# Redesigning a minibinder against a putative structural protein

The target is a putative structural protein from metagenomes.

Target sequence: MRKVNIGEEHCTMVMCKDEPGAGGACHEYLVRASNDTVVFANVSFQNGAIKENGVNGCQNEDLIAIVINRLQGFQSGDFNCRENAIAITKLEEAMLWLNKRTNDRISRGVEGMSVV

Starting binder sequence: GVSDLSDADKAAIRRLLEAFRGALRRGDVGAYVDDIRRFLRRYGEYFDAPAQRFKTFFDLYLFFKEEGDRRMAAQAGALLDRATDQLLAALRQ

All structures and outcomes here are computed predictions, and none has been confirmed by experiment.

## 1. F63W/L79S

The starting binder is our first template, the design that each mutant is built from and compared with. Its F63 rests on target W97, and its L79 on target E92 and L96. Is F63W/L79S positive, negative or null for predicted affinity?

Result: Negative, most likely, so the template stays. W63 still meets target W97, but S79 has no lasting contact, and binder F57 loses target T89. Serine is probably too small and polar to replace leucine's packing, though W63 may share the blame.

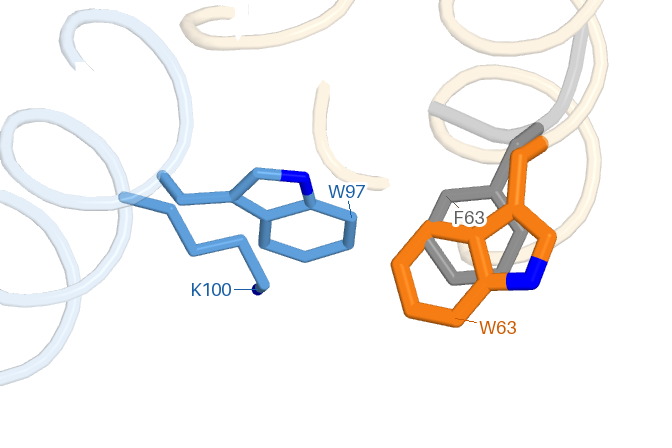
F63W beside target W97 and K100, with the old side chain gray, the new one orange and target residues blue. These views use one predicted model apiece and draw its polar contacts as dashes; the description keeps to bonds found in a majority of the models.

## 2. F64W/R71V

Binder F64, on helix 3, lies against target W97 and K100, while R71, on helix 4, meets target N103. Would F64W/R71V make predicted binding worse or better?

Result: Better, and this mutant becomes the template. W64 keeps both of phenylalanine's partners and adds target L96, while V71 only grazes N103. Binder F63 loosens against target W97, and binder E67 loses its salt bridge to target K100. The larger ring may bury enough nonpolar surface to outweigh those losses, but neither substitution is tested alone.

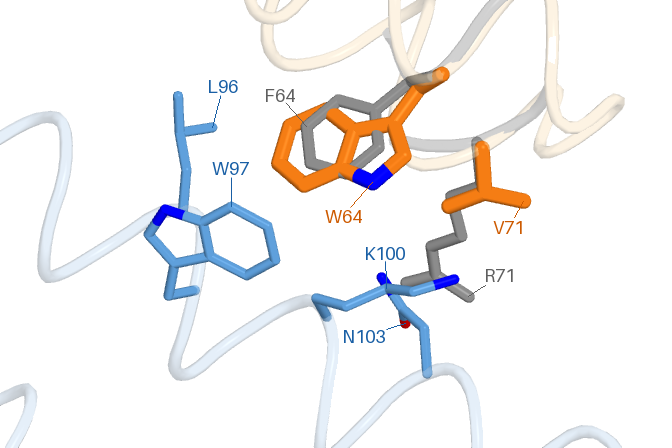
F64W/R71V with target L96, W97, K100 and N103.

## 3. R53T/Q75E

Binder R53 leans on target T89 and forms a salt bridge with target E92. Binder Q75 hydrogen-bonds to target N99. If you ordered R53T/Q75E, should you expect it to bind better or worse than the template?

Result: Worse; predicted binding drops. T53 touches and hydrogen-bonds to T89, and E75 keeps the bond to N99. Binder A49 and Q52 settle against target I86, and the binder's own R82 pairs with target E92. These gains apparently cannot offset losing the R53 salt bridge, adding a negative charge at 75, or both.

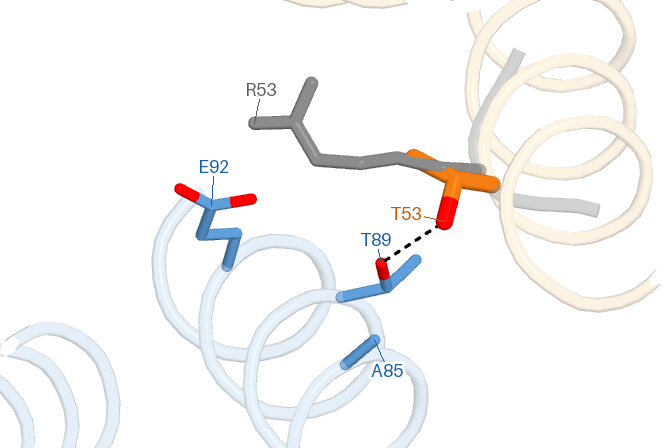
R53T with target A85, T89 and E92.

## 4. D69R/A76D

In a binder loop, D69 forms a salt bridge with target K100 but sits near the like-charged target D104. Binder A76 just brushes target L96. How would you rate D69R/A76D for predicted affinity: positive, negative or null?

Result: Strongly negative, most likely. The mutant cannot be placed reliably on the target, so its contacts are unknown. Arginine could repel K100, and aspartate would bring a charge up to the nonpolar L96.

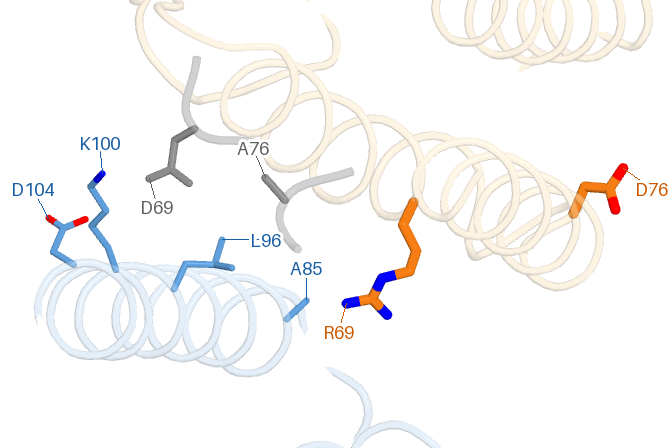
D69R/A76D laid onto the template's pose, with target A85, L96, K100 and D104.

## 5. D48Q/Q75N

Binder D48, in another loop, lies against target R82 and forms a salt bridge with it. Binder Q75 supplies the hydrogen bond to target N99. Would D48Q/Q75N weaken or strengthen modelled binding?

Result: It weakens greatly, and no trustworthy bound arrangement emerges. Both substitutions look mild, yet glutamine lacks the charge that attracts R82, and the shorter asparagine may fall short of N99.

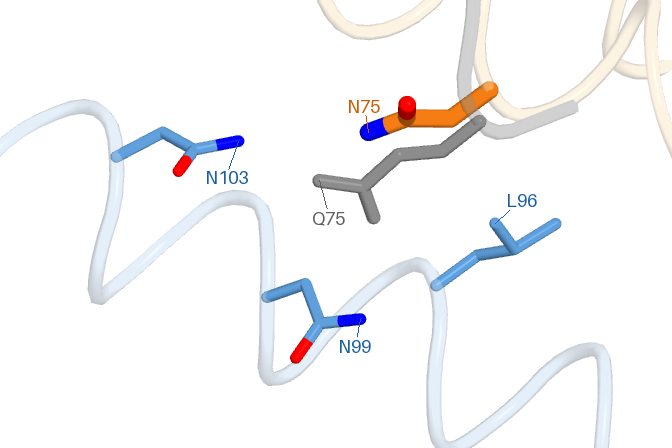
Q75N with target L96, N99 and N103.

## 6. W64L/M72F

Binder W64 covers target L96, W97 and K100, and binder M72 fits against target L96, N99 and K100. Suppose you are considering W64L/M72F. Is it predicted to bind better or worse than the template?

Result: Far worse, with the binder's position left uncertain. Staying hydrophobic seems insufficient here. Leucine offers much less surface than tryptophan, and a rigid phenyl ring may not fit where methionine can bend.

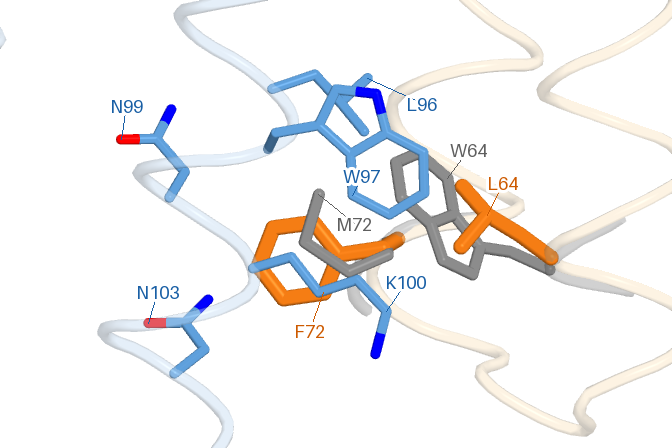
W64L/M72F with target L96, W97, N99, K100 and N103.

## 7. F57M/D69N

Binder F57 spans target T89, E92 and L96, while binder D69 pairs with target K100 near target D104. Is the expected effect of F57M/D69N on affinity positive, negative or null?

Result: Negative, most likely. M57 retains only E92, and N69 hardly reaches K100 or D104. Any relief from repulsion by D104 seems too small to pay for the lost salt bridge and reduced packing.

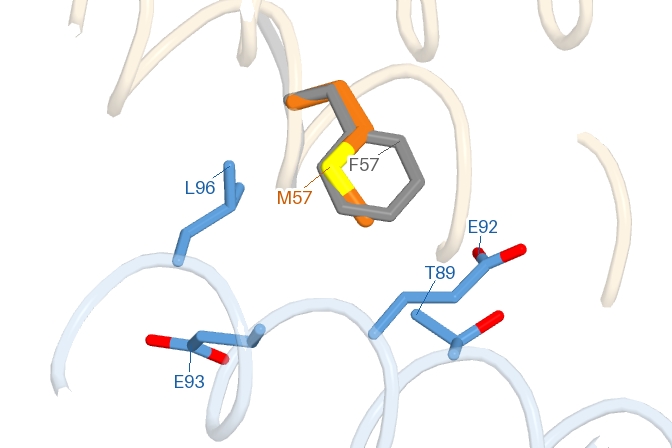
F57M with target T89, E92, E93 and L96.

## 8. A76L/L79K

Binder A76 lightly touches target L96. One helical turn along, L79 rests on target E92 and L96. Hypothetically, would A76L/L79K make this a worse binder or a better one?

Result: Much worse in the prediction, which gives no dependable complex. Lysine might seem a good partner for E92, but it also brings charge toward L96, and leucine may need more room than position 76 offers.

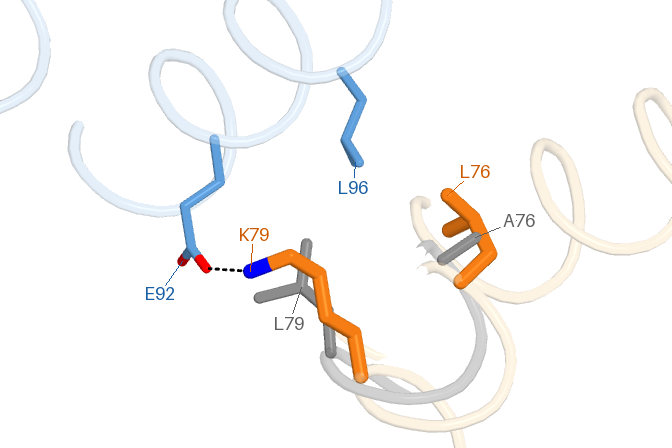
A76L/L79K with target E92 and L96.

## 9. Q75L/A76P

On binder helix 4, Q75 hydrogen-bonds to target N99 and A76 skims target L96. Before ordering Q75L/A76P, would you expect better or worse binding than the template's?

Result: Worse; predicted binding drops sharply. Both new residues press on L96, but the N99 bond disappears, binder M72 loses L96, and binder L79 loses target E92. Proline cannot donate a backbone hydrogen bond and may distort the helix, compounding the loss of the polar contact.

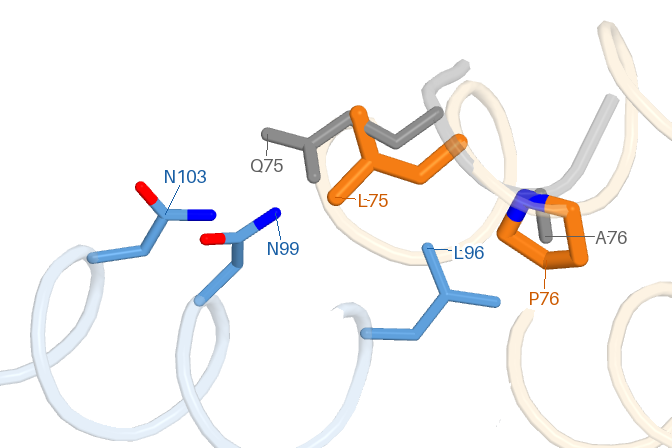
Q75L/A76P with target L96, N99 and N103.

## 10. D48R/Q52R

Binder D48 holds its salt bridge to target R82, while binder Q52 makes only glancing contact with target R82 and I86. Does D48R/Q52R rate as positive, negative or null for computed affinity?

Result: Strongly negative, most likely. The salt bridge is gone, and both new arginines sit near target R82. Replacing attraction with repulsion between positive charges is the probable cause.

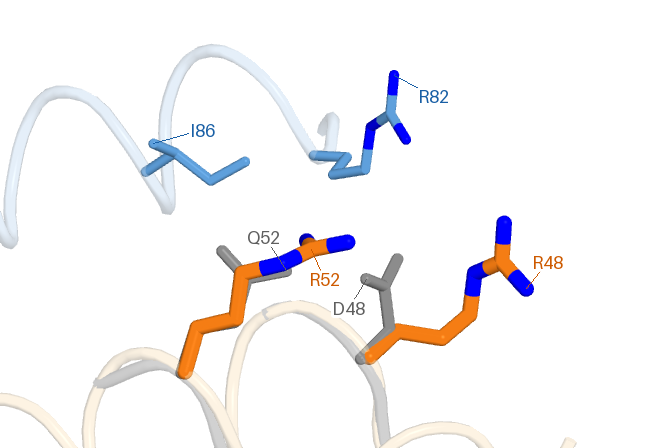
D48R/Q52R with target R82 and I86.

## 11. L60I/A76M

Binder L60 nestles against target E93 and W97, and binder A76 sits at the edge of target L96. Would L60I/A76M leave modelled binding worse or better?

Result: Far worse, and the complex is too uncertain to read contacts from. Isoleucine is the same size as leucine but branches nearer the backbone, which could spoil the fit. Methionine may also crowd the space around position 76.

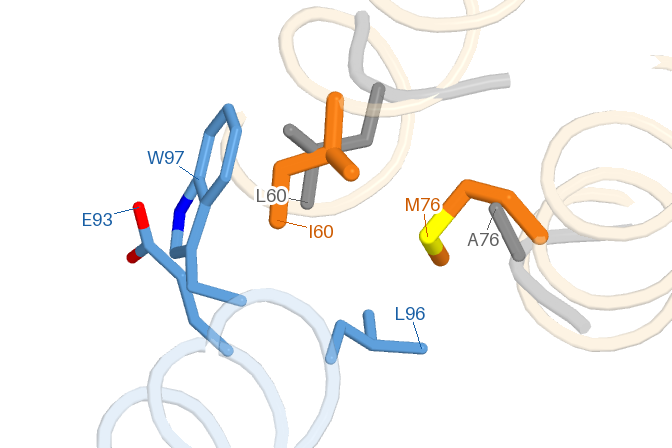
L60I/A76M with target E93, L96 and W97.

## 12. M72Q/A76Y

Binder M72 contacts target L96, N99 and K100, beside the light touch of binder A76 on L96. You are deciding whether to order M72Q/A76Y. Should it bind better or worse than the template?

Result: Worse; predicted binding falls steeply, with no reliable placement. Glutamine is a more polar neighbor for L96, and tyrosine is bulky. Each replacement of A76 so far accompanies a large loss, suggesting a tight space, although each comes with a second substitution.

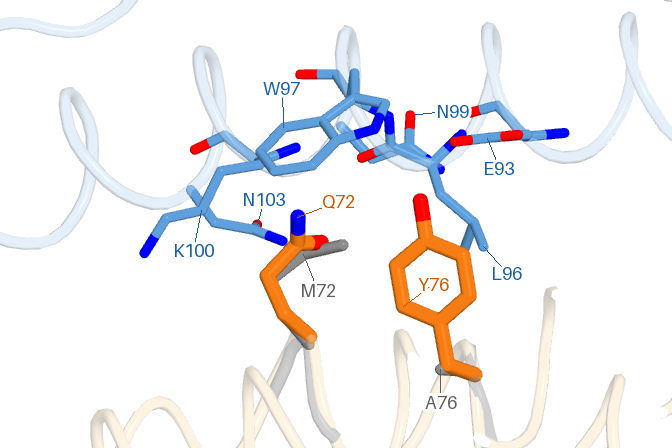
M72Q/A76Y laid onto the template's pose, with target E93, L96, W97, N99, K100 and N103.

## 13. L60F/Q75Y

Binder L60 lies against target E93 and W97, and the amide of binder Q75 bonds to target N99. Would you call L60F/Q75Y positive, negative or null for predicted affinity?

Result: Strongly negative, most likely. There is no credible bound structure to explain why. The two rings may be too bulky for these sites, and tyrosine is unlikely to reproduce glutamine's hydrogen-bond geometry.

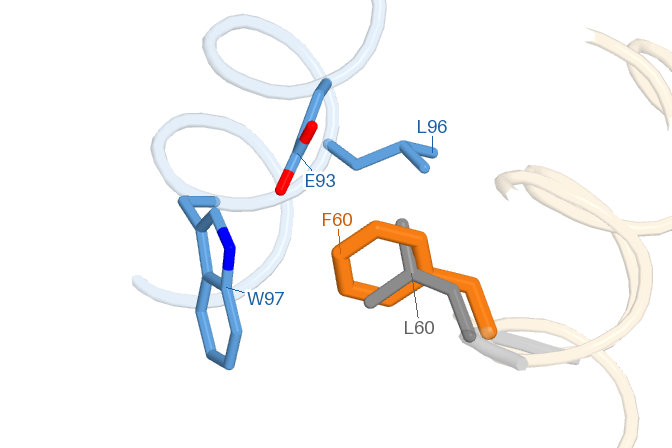
L60F with target E93, L96 and W97.

## 14. R53Q/W64E

Binder R53 touches target T89 and pairs with target E92, while binder W64 lies across target L96, W97 and K100. Would R53Q/W64E hurt or help predicted binding?

Result: It hurts badly, and the binding mode is unresolved. Glutamate could in principle pair with K100, but it cannot cover L96 and W97 as tryptophan does. Losing the positive charge opposite E92 probably adds to the cost.

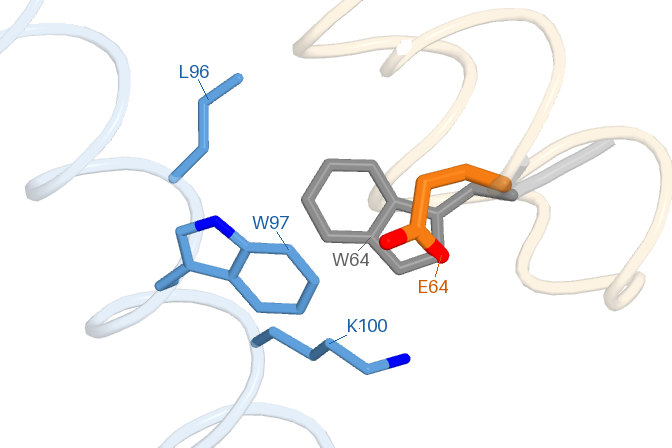
W64E with target L96, W97 and K100.

## 15. D48G/L79I

Binder D48 is the charge partner of target R82, and binder L79 sits on target E92 and L96. If D48G/L79I were up for ordering, would you expect better or worse binding than the template's?

Result: Worse; predicted binding drops. I79 keeps both of leucine's partners and binder F57 gains target E93, but G48 makes no stable contact. The missing salt bridge is the likelier cause, though the pair does not isolate it.

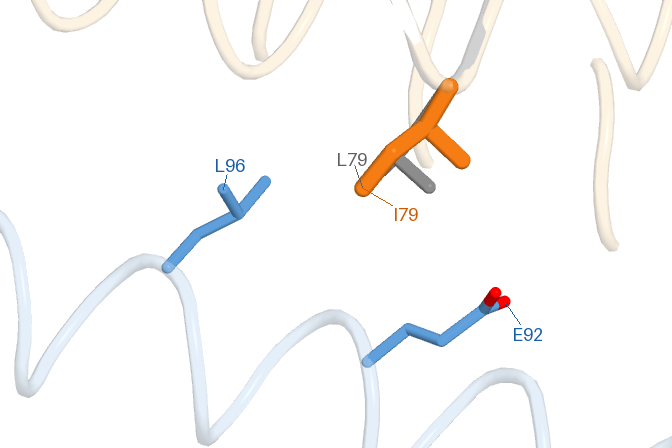
L79I with target E92 and L96.

## 16. Q52F/F63M

On binder helix 3, Q52 scarcely reaches target R82 and I86, and F63 now only brushes target W97. Is Q52F/F63M positive, negative or null for modelled affinity?

Result: Positive, most likely, and both substitutions join W64 and V71 in the new template. F52 lies against target I86, T89 and K90, while M63 restores packing with W97. Each turns a marginal contact into a fuller one, so either or both may help by burying more nonpolar surface.

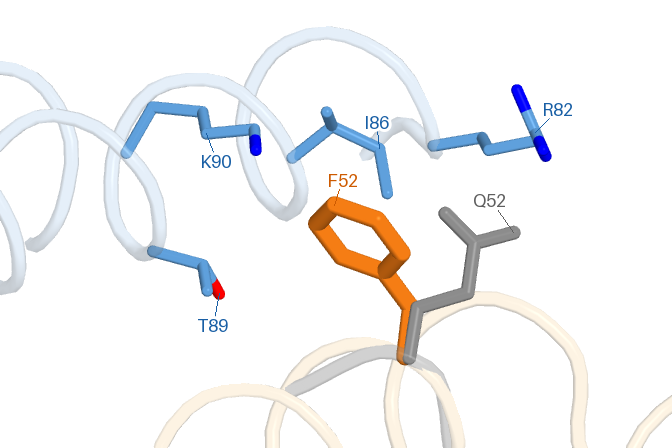
Q52F with target R82, I86, T89 and K90.

## 17. L40Y/K55A

Neither binder L40, on helix 2, nor binder K55, on helix 3, touches the target consistently. Would L40Y/K55A make predicted binding worse or better?

Result: Neither; it is about the same, and the template stays. Y40 and A55 also make no lasting contact, which probably explains why such different side chains matter so little.

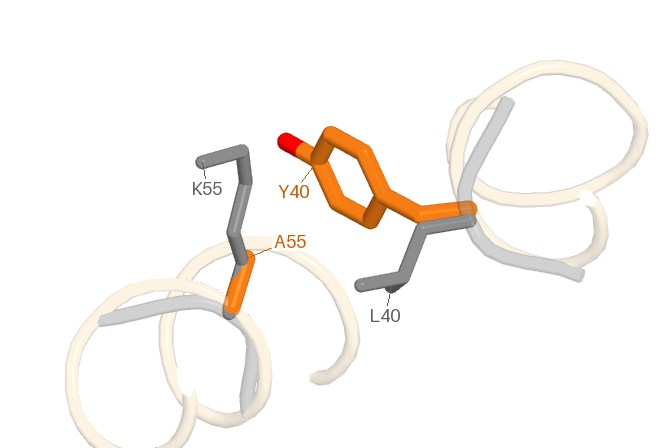
L40Y/K55A, with no target residue near enough to be drawn.

## 18. R53L/Q75W

Binder R53 rests on target T89 and bridges to target E92, and binder Q75 bonds to target N99. You are weighing an order for R53L/Q75W. Is it expected to bind better or worse than the template?

Result: Far worse, and the prediction settles on no convincing complex. Leucine cannot form the salt bridge, and tryptophan is probably a poor fit in glutamine's place beside N99.

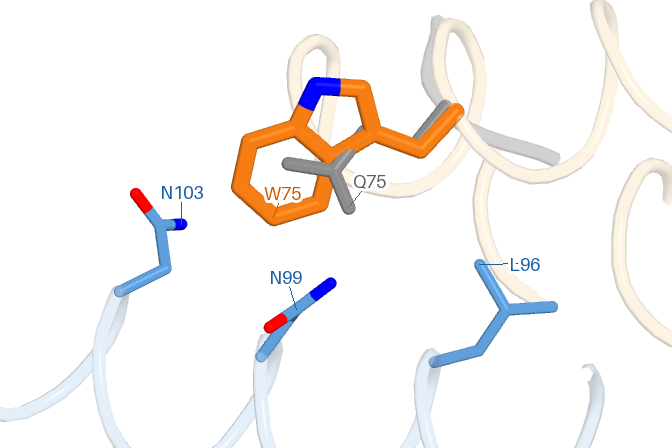
Q75W with target L96, N99 and N103.

## What this target wants from a binder

The best design is mutant 16, which carries Q52F/F63M/F64W/R71V and is predicted to bind far better than the starting binder.

Final sequence: GVSDLSDADKAAIRRLLEAFRGALRRGDVGAYVDDIRRFLRRYGEYFDAPAFRFKTFFDLYLMWKEEGDRVMAAQAGALLDRATDQLLAALRQ

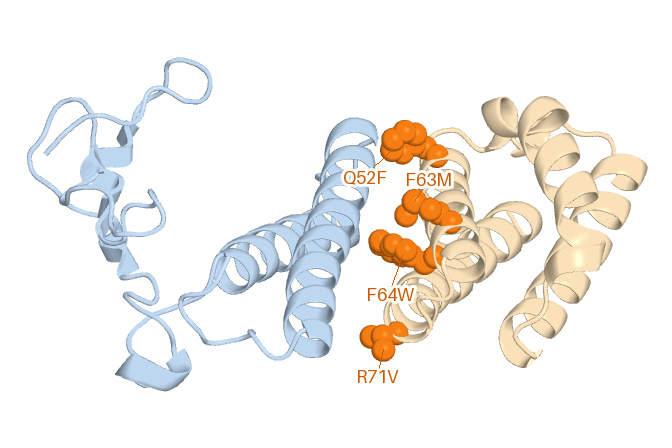
The whole final complex, with the target pale blue, the binder pale orange and side chains that differ from the start as orange spheres.

The predictions favor a hydrophobic face, built from binder helices 3 and 4, laid along the target's helical stretch from I86 to K100. Binder F57, L60, W64, M72 and L79 form its center around target L96 and W97, with binder T56 meeting target T89 and E93. Both improvements extend this face, one with tryptophan at 64 and the other with phenylalanine at 52 and methionine at 63. These arrive in pairs, so individual contributions, including that of V71, remain uncertain.

Around that face, the predictions favor matched polar partners: an acid at binder 48 for target R82, arginine at 53 for target E92, and glutamine at 75 for target N99. Binder D69 pairs with target K100, as does binder E67, whose salt bridge is present again in the final design.

They disfavor mutants that remove or reverse the charges at binder 48, 53 or 69, replace Q75, or bring charged or polar side chains into the patch facing target L96. Even hydrophobic swaps at binder 57, 60 and 72 appear only in losing pairs, so shape seems to matter as well as chemistry. At binder 76, the predictions favor keeping a small alanine and avoiding bulk, charge and proline.